The target is a PE domain-containing protein from an unclassified Pseudonocardia, possibly a single domain of it: MTQAHEPRGTESDSLMVQVDRDNVLGICSELRYQVEQMYTALETADRNAVQPPCGDDPVSIDAARAFDAKIEQIRDVHWAHLAEIERAIGRLREAAAEYGFTNDDIEASFKAELPGMQQRHADVRAARAAAL

The starting design is a 75-residue minibinder: MFLELIQEYSDEAKDLAKEIKKIIKRLRKGAKKGFIKREDIEKLISLLRKLRKILMSWAEALARYARRRARRRRR

Predicted starting complex, target first:
């Protein structure tokens, strides 16, 4: 009785999810949202990066220049990371589109998800404001 | 002390960015075959949130330091 051994080797194992357009578009939208928030953080750092006046002596001026150069180097590295990540996300989107989606299918799915995306943005803003 | 903190954030961001790109590359390969591992999607989102937090912390630390430096020198 009872011995329900599924002989079908699901090569899928439980860890694989078949690609569909709603899954891919939702994933890409969330990824782009996170990247946009990171751009905002870097842009804020750029805007708030004040080079404080140093003393007039040559040693203080050289120390300030070395510090500023280090900060600029780190900032550029952060921007490079985001650019590479955004490019990689774009390639993922292109690969998914090549698999089985057309531009019309992608656009129709995006229009269907727009109200949910607007609600998610409102929810994120509310949670951010409450996290004072 | 401050430069050490800033460098630590930068090192963490570098490691996270490397992991993020690796997972996206895996997801891209799977997507071309019509399959995406759910575990990789969840990990990717988690790593992106961590990287955002590191970048925000880095930016806040820099702004705080710059304000303290400017205040001391203007006196």

The site is mostly helical. It runs along target residues I27 to A49 and A63 to Y99, and takes in a short strand (M16 to Q18) and a loop (V50 to G55). The binder lays two helices along this surface, with a short strand between them that pairs with the target's. Every structure here, and every effect of a sequence change, is inferred by computation rather than measured.

Each round is compared with the baseline, the best design so far, beginning with the starting design.

## Round 1: A17N/R69M

A17N/R69M is computed to be unfavorable and is dropped. In the binder's first helix, N17 keeps alanine's contact with target H81 and adds hydrogen bonds to H81 and E84. Late in the second helix, M69 rests on target P52 as arginine did. These contacts do not explain the setback.

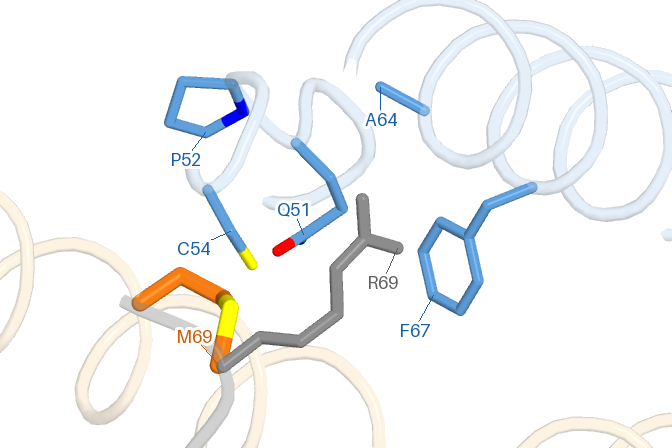
R69M with target Q51, P52, C54, A64 and F67, showing the old side chain in gray, the new one in orange and the target's residues in blue. These views use one predicted model apiece and draw its polar contacts as dashes; the text goes by what most predictions agree on, which may be fewer bonds.

## Round 2: L27H/R49T

With L27H/R49T, the design is predicted to bind much more weakly, and the baseline stays. Binder L27 lay against target L92, and binder R49 formed a salt bridge with target E30. The variant cannot be placed on the target with confidence. Either a polar ring at a hydrophobic contact or the lost charge pair could be responsible.

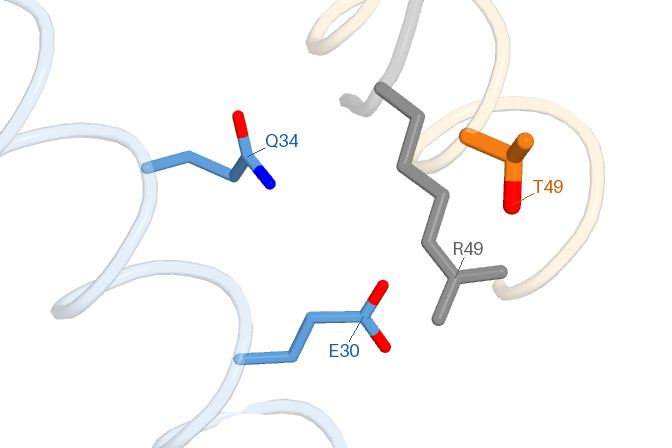
R49T with target E30 and Q34.

## Round 3: L44F

L44F, in the second helix, is computed to be unfavorable and is not kept. Phenylalanine retains leucine's contact with target L31 and reaches I89, but binder W58 loses target L42. The ring may be too bulky here, shifting the helix further along.

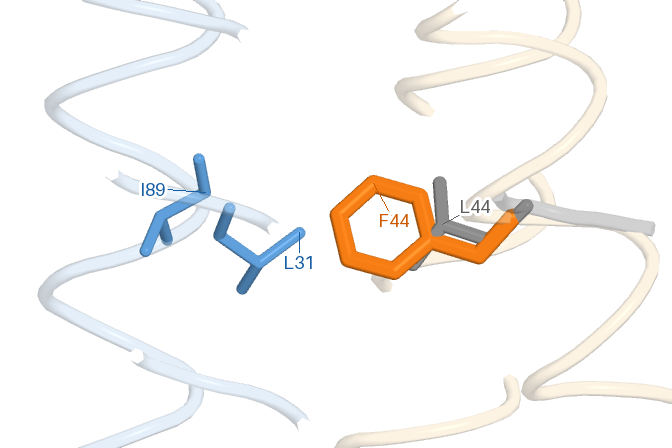
L44F with target L31 and I89.

## Round 4: K14R/R28E

K14R/R28E leaves predicted binding about the same, so the baseline stands. Binder R14 settles against target H81, which lysine only grazed. Binder E28 removes a positive charge close to target R91 and still touches that residue, but gives up L92. Binder L48 also loses target L31, so gains and losses may cancel.

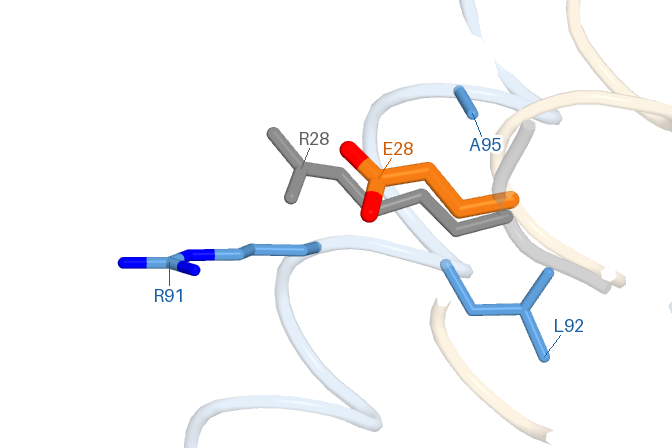
R28E with target R91, L92 and A95.

## Round 5: I24L/K37S

I24L/K37S is computed to be favorable and becomes the baseline. In the first helix, L24 keeps target A88 and adds I89, perhaps because leucine branches farther from the backbone than isoleucine. On the binder's strand, S37 sits against target M16, which lysine hardly reached. Either could account for the gain, which comes despite losing the salt bridge from binder R49 to target E30.

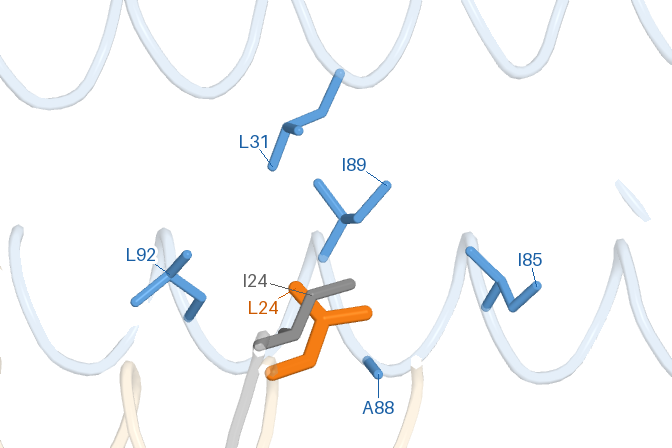
I24L with target L31, I85, A88, I89 and L92.

## Round 6: I20M/R28E

The I20M/R28E variant is predicted to bind more weakly and is set aside. Binder M20 touches target I85 as isoleucine did, and E28 now forms a salt bridge with target R91 while losing L92. The backbone hydrogen bond from binder G34 to target V19 disappears. Pairing the charges is not enough here, though neither substitution can be blamed alone.

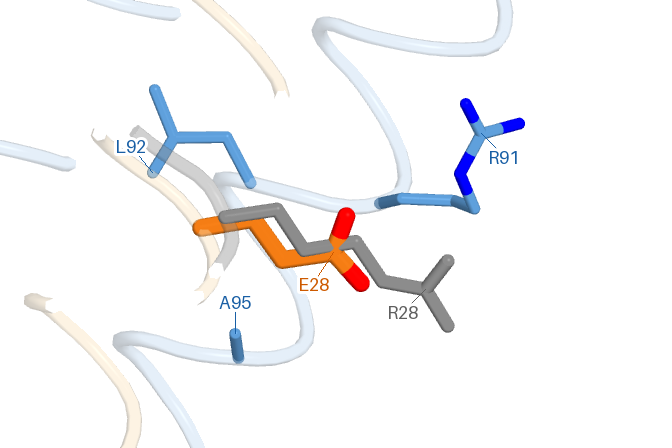
R28E with target R91, L92 and A95.

## Round 7: F2L/R52L

F2L/R52L is computed to be strongly unfavorable and is discarded. At the start of the binder, F2 lay against target F67, whereas the smaller leucine finds no stable partner. In the second helix, L52 keeps arginine's contacts with target Q37 and M38. The lost aromatic pairing is a plausible cause, but position 52 may contribute.

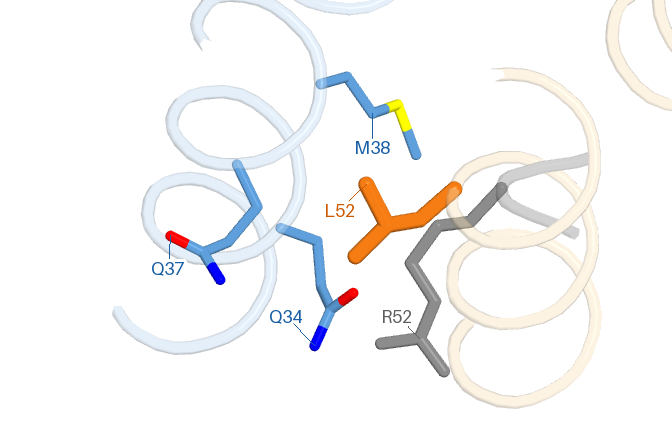
R52L with target Q34, Q37 and M38.

## Round 8: A63K

A63K makes little computed difference and is not adopted. Lysine touches target N48, as alanine did. This spot on the second helix seems to have room for a long, charged side chain without offering it a new partner.

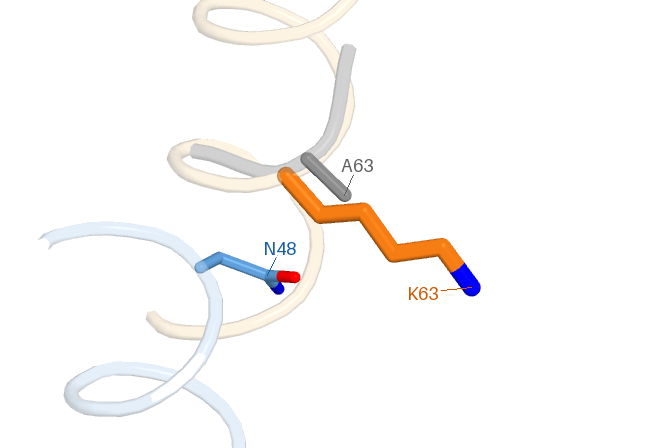
A63K with target N48.

## Round 9: R52M

Predicted binding is weaker with R52M, so arginine stays. Methionine touches the same target residues, Q37 and M38, and these local contacts do not explain the result. Elsewhere, binder R49 regains target E30, while binder R38 loses its backbone hydrogen bond to target L15.

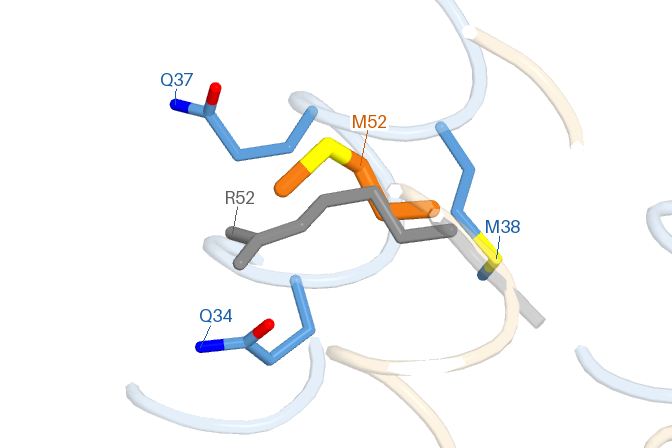
R52M with target Q34, Q37 and M38.

## Round 10: L3I/A31K

L3I/A31K is predicted to bind far more weakly and is dropped. Binder I3 keeps target F67 but loses K70. At the other end of that helix, K31 adds target Y99 to alanine's contacts with A95 and A96. However, nearby binder residues R28 and K32 lose target L92 and A95, and the G34 backbone bond to target V19 breaks. Lysine may be crowding a place suited to a small residue.

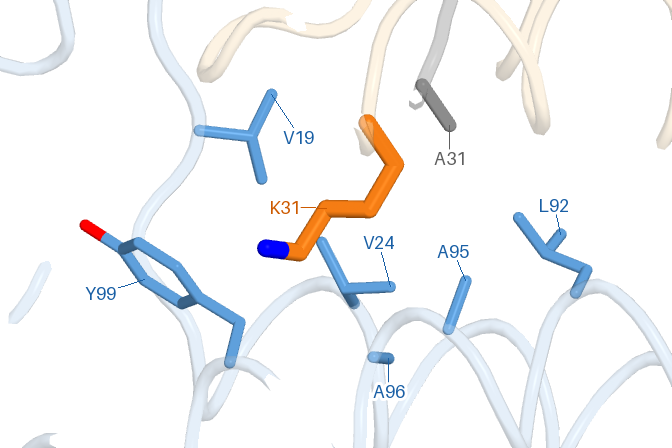
A31K with target V19, V24, L92, A95, A96 and Y99.

## Round 11: G34W/R69V

G34W/R69V is computed to be unfavorable, leaving the baseline in place. In the binder's loop, W34 reaches target Y99 but forfeits glycine's backbone hydrogen bond to V19, possibly because the turn needs glycine's flexibility. Binder R69, which in this baseline forms a salt bridge with target D68, becomes a valine with no lasting contact. Both losses could matter.

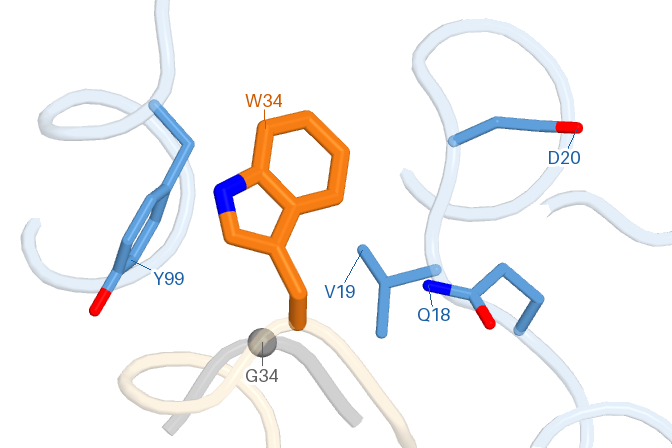
G34W with target Q18, V19, D20 and Y99.

## Round 12: L27I/R69K

Weaker binding is predicted for L27I/R69K, which is not kept. Binder I27 still meets target L92, though nearby A31 loses target A96. Binder K69 touches target C54 instead of pairing with D68. Preserving hydrophobicity and charge does not preserve every contact, so side-chain shape may count at either position.

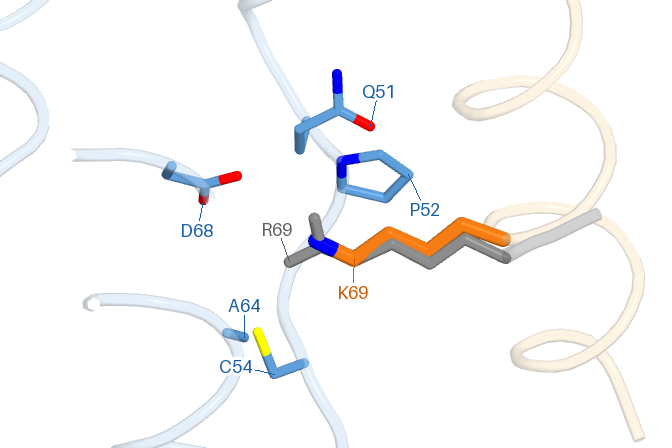
R69K with target Q51, P52, C54, A64 and D68.

## Round 13: R38E/R73Y

R38E/R73Y is computed to be roughly neutral, and the baseline is unchanged. At the start of the second helix, E38 trades a backbone hydrogen bond with target L15 for contact with V17. Near the binder's tail, Y73 lies against target P53 and C54, which arginine only brushed. Closer packing on that loop may offset the lost bond.

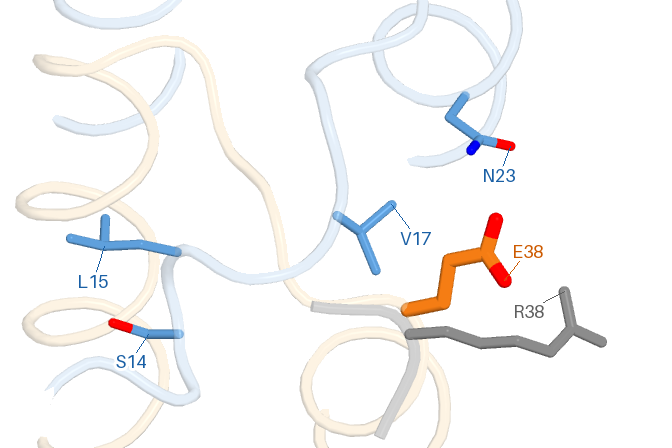
R38E with target S14, L15, V17 and N23.

## Round 14: L27K/L55A

L27K/L55A is computed to be highly unfavorable and is discarded. Binder L27 covered target L92, while L55, midway along the second helix, met target M38, L42 and H78. No reliable bound arrangement emerges for the variant. A charge at the first hydrophobic patch and a cavity at the second are both plausible causes.

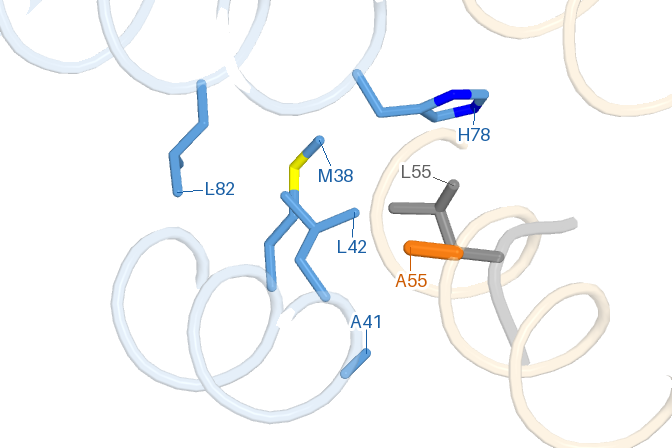
L55A with target M38, A41, L42, H78 and L82.

## Round 15: L55I

With L55I, predicted binding is essentially unchanged, and leucine is retained. Isoleucine keeps target M38 and L42 and exchanges H78 for L82. This patch appears to accept either shape of a hydrophobic side chain this size.

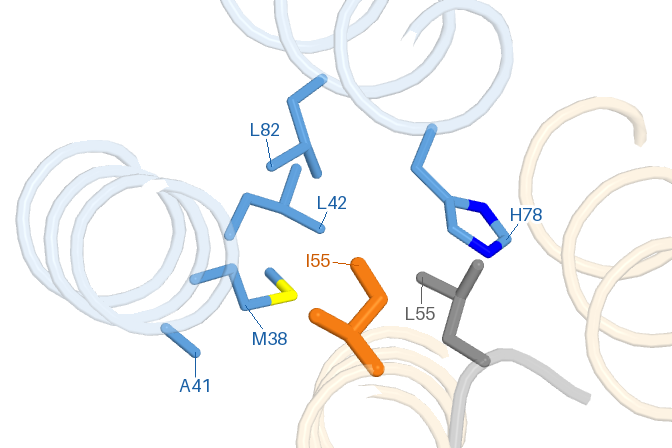
L55I with target M38, A41, L42, H78 and L82.

## Round 16: K33L/I41F

K33L/I41F has little computed effect and is not carried forward. Binder L33, like lysine, only skims target Y99, and so probably buries little surface. In the second helix, F41 keeps target I27 and adds L31. The ring fits, but the pair brings no net gain.

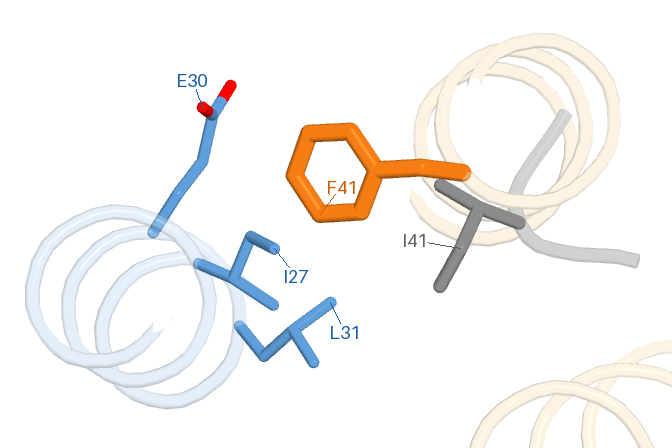
I41F with target I27, E30 and L31.

## Round 17: A17E/R52E

A17E/R52E is predicted to bind more weakly and is dropped. Binder E17 keeps target H81, reaches I85 and hydrogen bonds to H78 and H81, while E52 stays against target Q37 and M38. Farther away, binder R28, K32 and G34 lose their contacts with target L92, A95 and V19, respectively. The new bonds may not repay those losses or the cost of partly burying a charge.

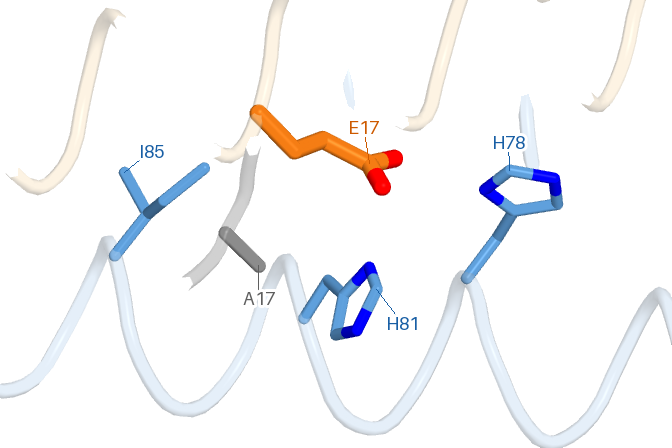
A17E with target H78, H81 and I85.

## Round 18: W58F

W58F is computed to be favorable and gives a new baseline. In the second helix, phenylalanine keeps target A45, I74, R75 and H78 but releases L42. Binder I6 gains target I74, A59 gains target T44, and R49 recovers its salt bridge with target E30. The smaller ring probably lets both binder helices seat more closely.

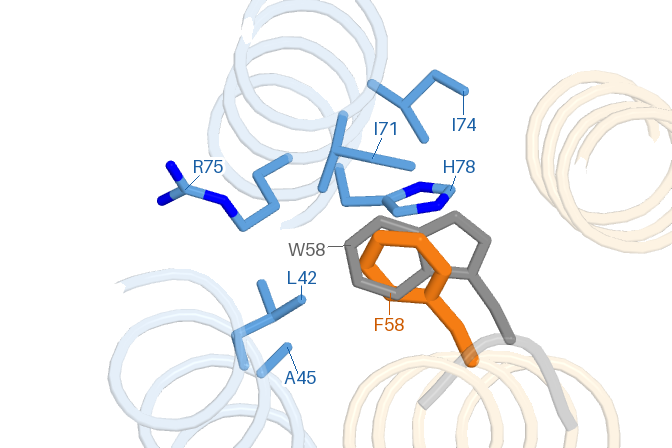
W58F with target L42, A45, I71, I74, R75 and H78.

## Round 19: R52T/L62F

R52T/L62F is predicted to bind more tightly and is kept. Binder T52 retains target Q37 and M38. One turn beyond F58, binder F62 extends leucine's contacts with target A45 and I71 to N48, A49 and R75, and gains a backbone hydrogen bond with Q51. It appears to take over A45 and R75 from F58. Fuller packing by this ring is a likely explanation, although neither substitution is tested alone.

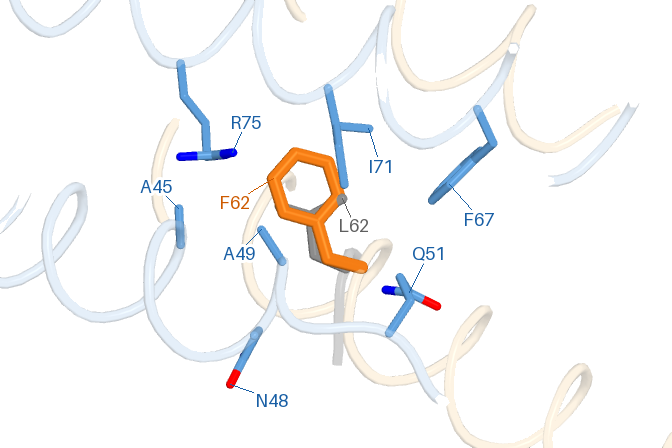
L62F with target A45, N48, A49, Q51, F67, I71 and R75.

## What the target wants

The best design carries I24L/K37S/R52T/W58F/L62F. It has a confidently modelled interface and is predicted to bind much more tightly than the starting design.

Final sequence: MFLELIQEYSDEAKDLAKEIKKILKRLRKGAKKGFISREDIEKLISLLRKLTKILMSFAEAFARYARRRARRRRR

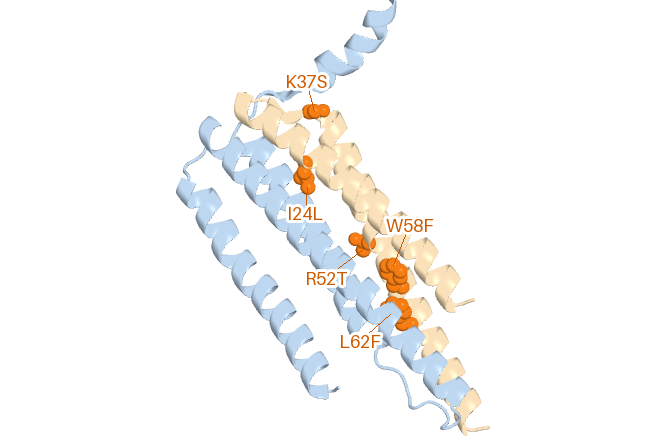
The whole final complex, with the target in pale blue, the binder in pale orange and the side chains that differ from the start as orange spheres.

The predictions favor a long hydrophobic face with carefully sized side chains. On the binder's second helix, that means leucine at 44 against target L31, leucine or isoleucine at 55 against target M38 and L42, and phenylalanine at 58 against target I74 and H78. Phenylalanine at 62, against target A45, I71 and R75, is favored in combination with threonine at 52. On the first helix, the favored designs place F2 on target F67, L24 on A88 and I89, L27 on L92, and a small A31 on A95 and A96, though these positions are only varied in pairs.

The predictions also favor keeping binder G34 and the neighboring strand paired with the target, since every variant that loses the backbone bond to target V19 fares worse. Binder R69 is worth retaining near target D68, while position 63 tolerates lysine.

Substitutions to avoid are phenylalanine at binder position 44, methionine at 52 and a return to tryptophan at 58. On the weaker evidence of paired changes, the predictions also disfavor polar residues at 17 and 27, lysine at 31 and alanine at 55. An added hydrogen bond or salt bridge does not by itself signal tighter predicted binding, especially when contacts are lost elsewhere.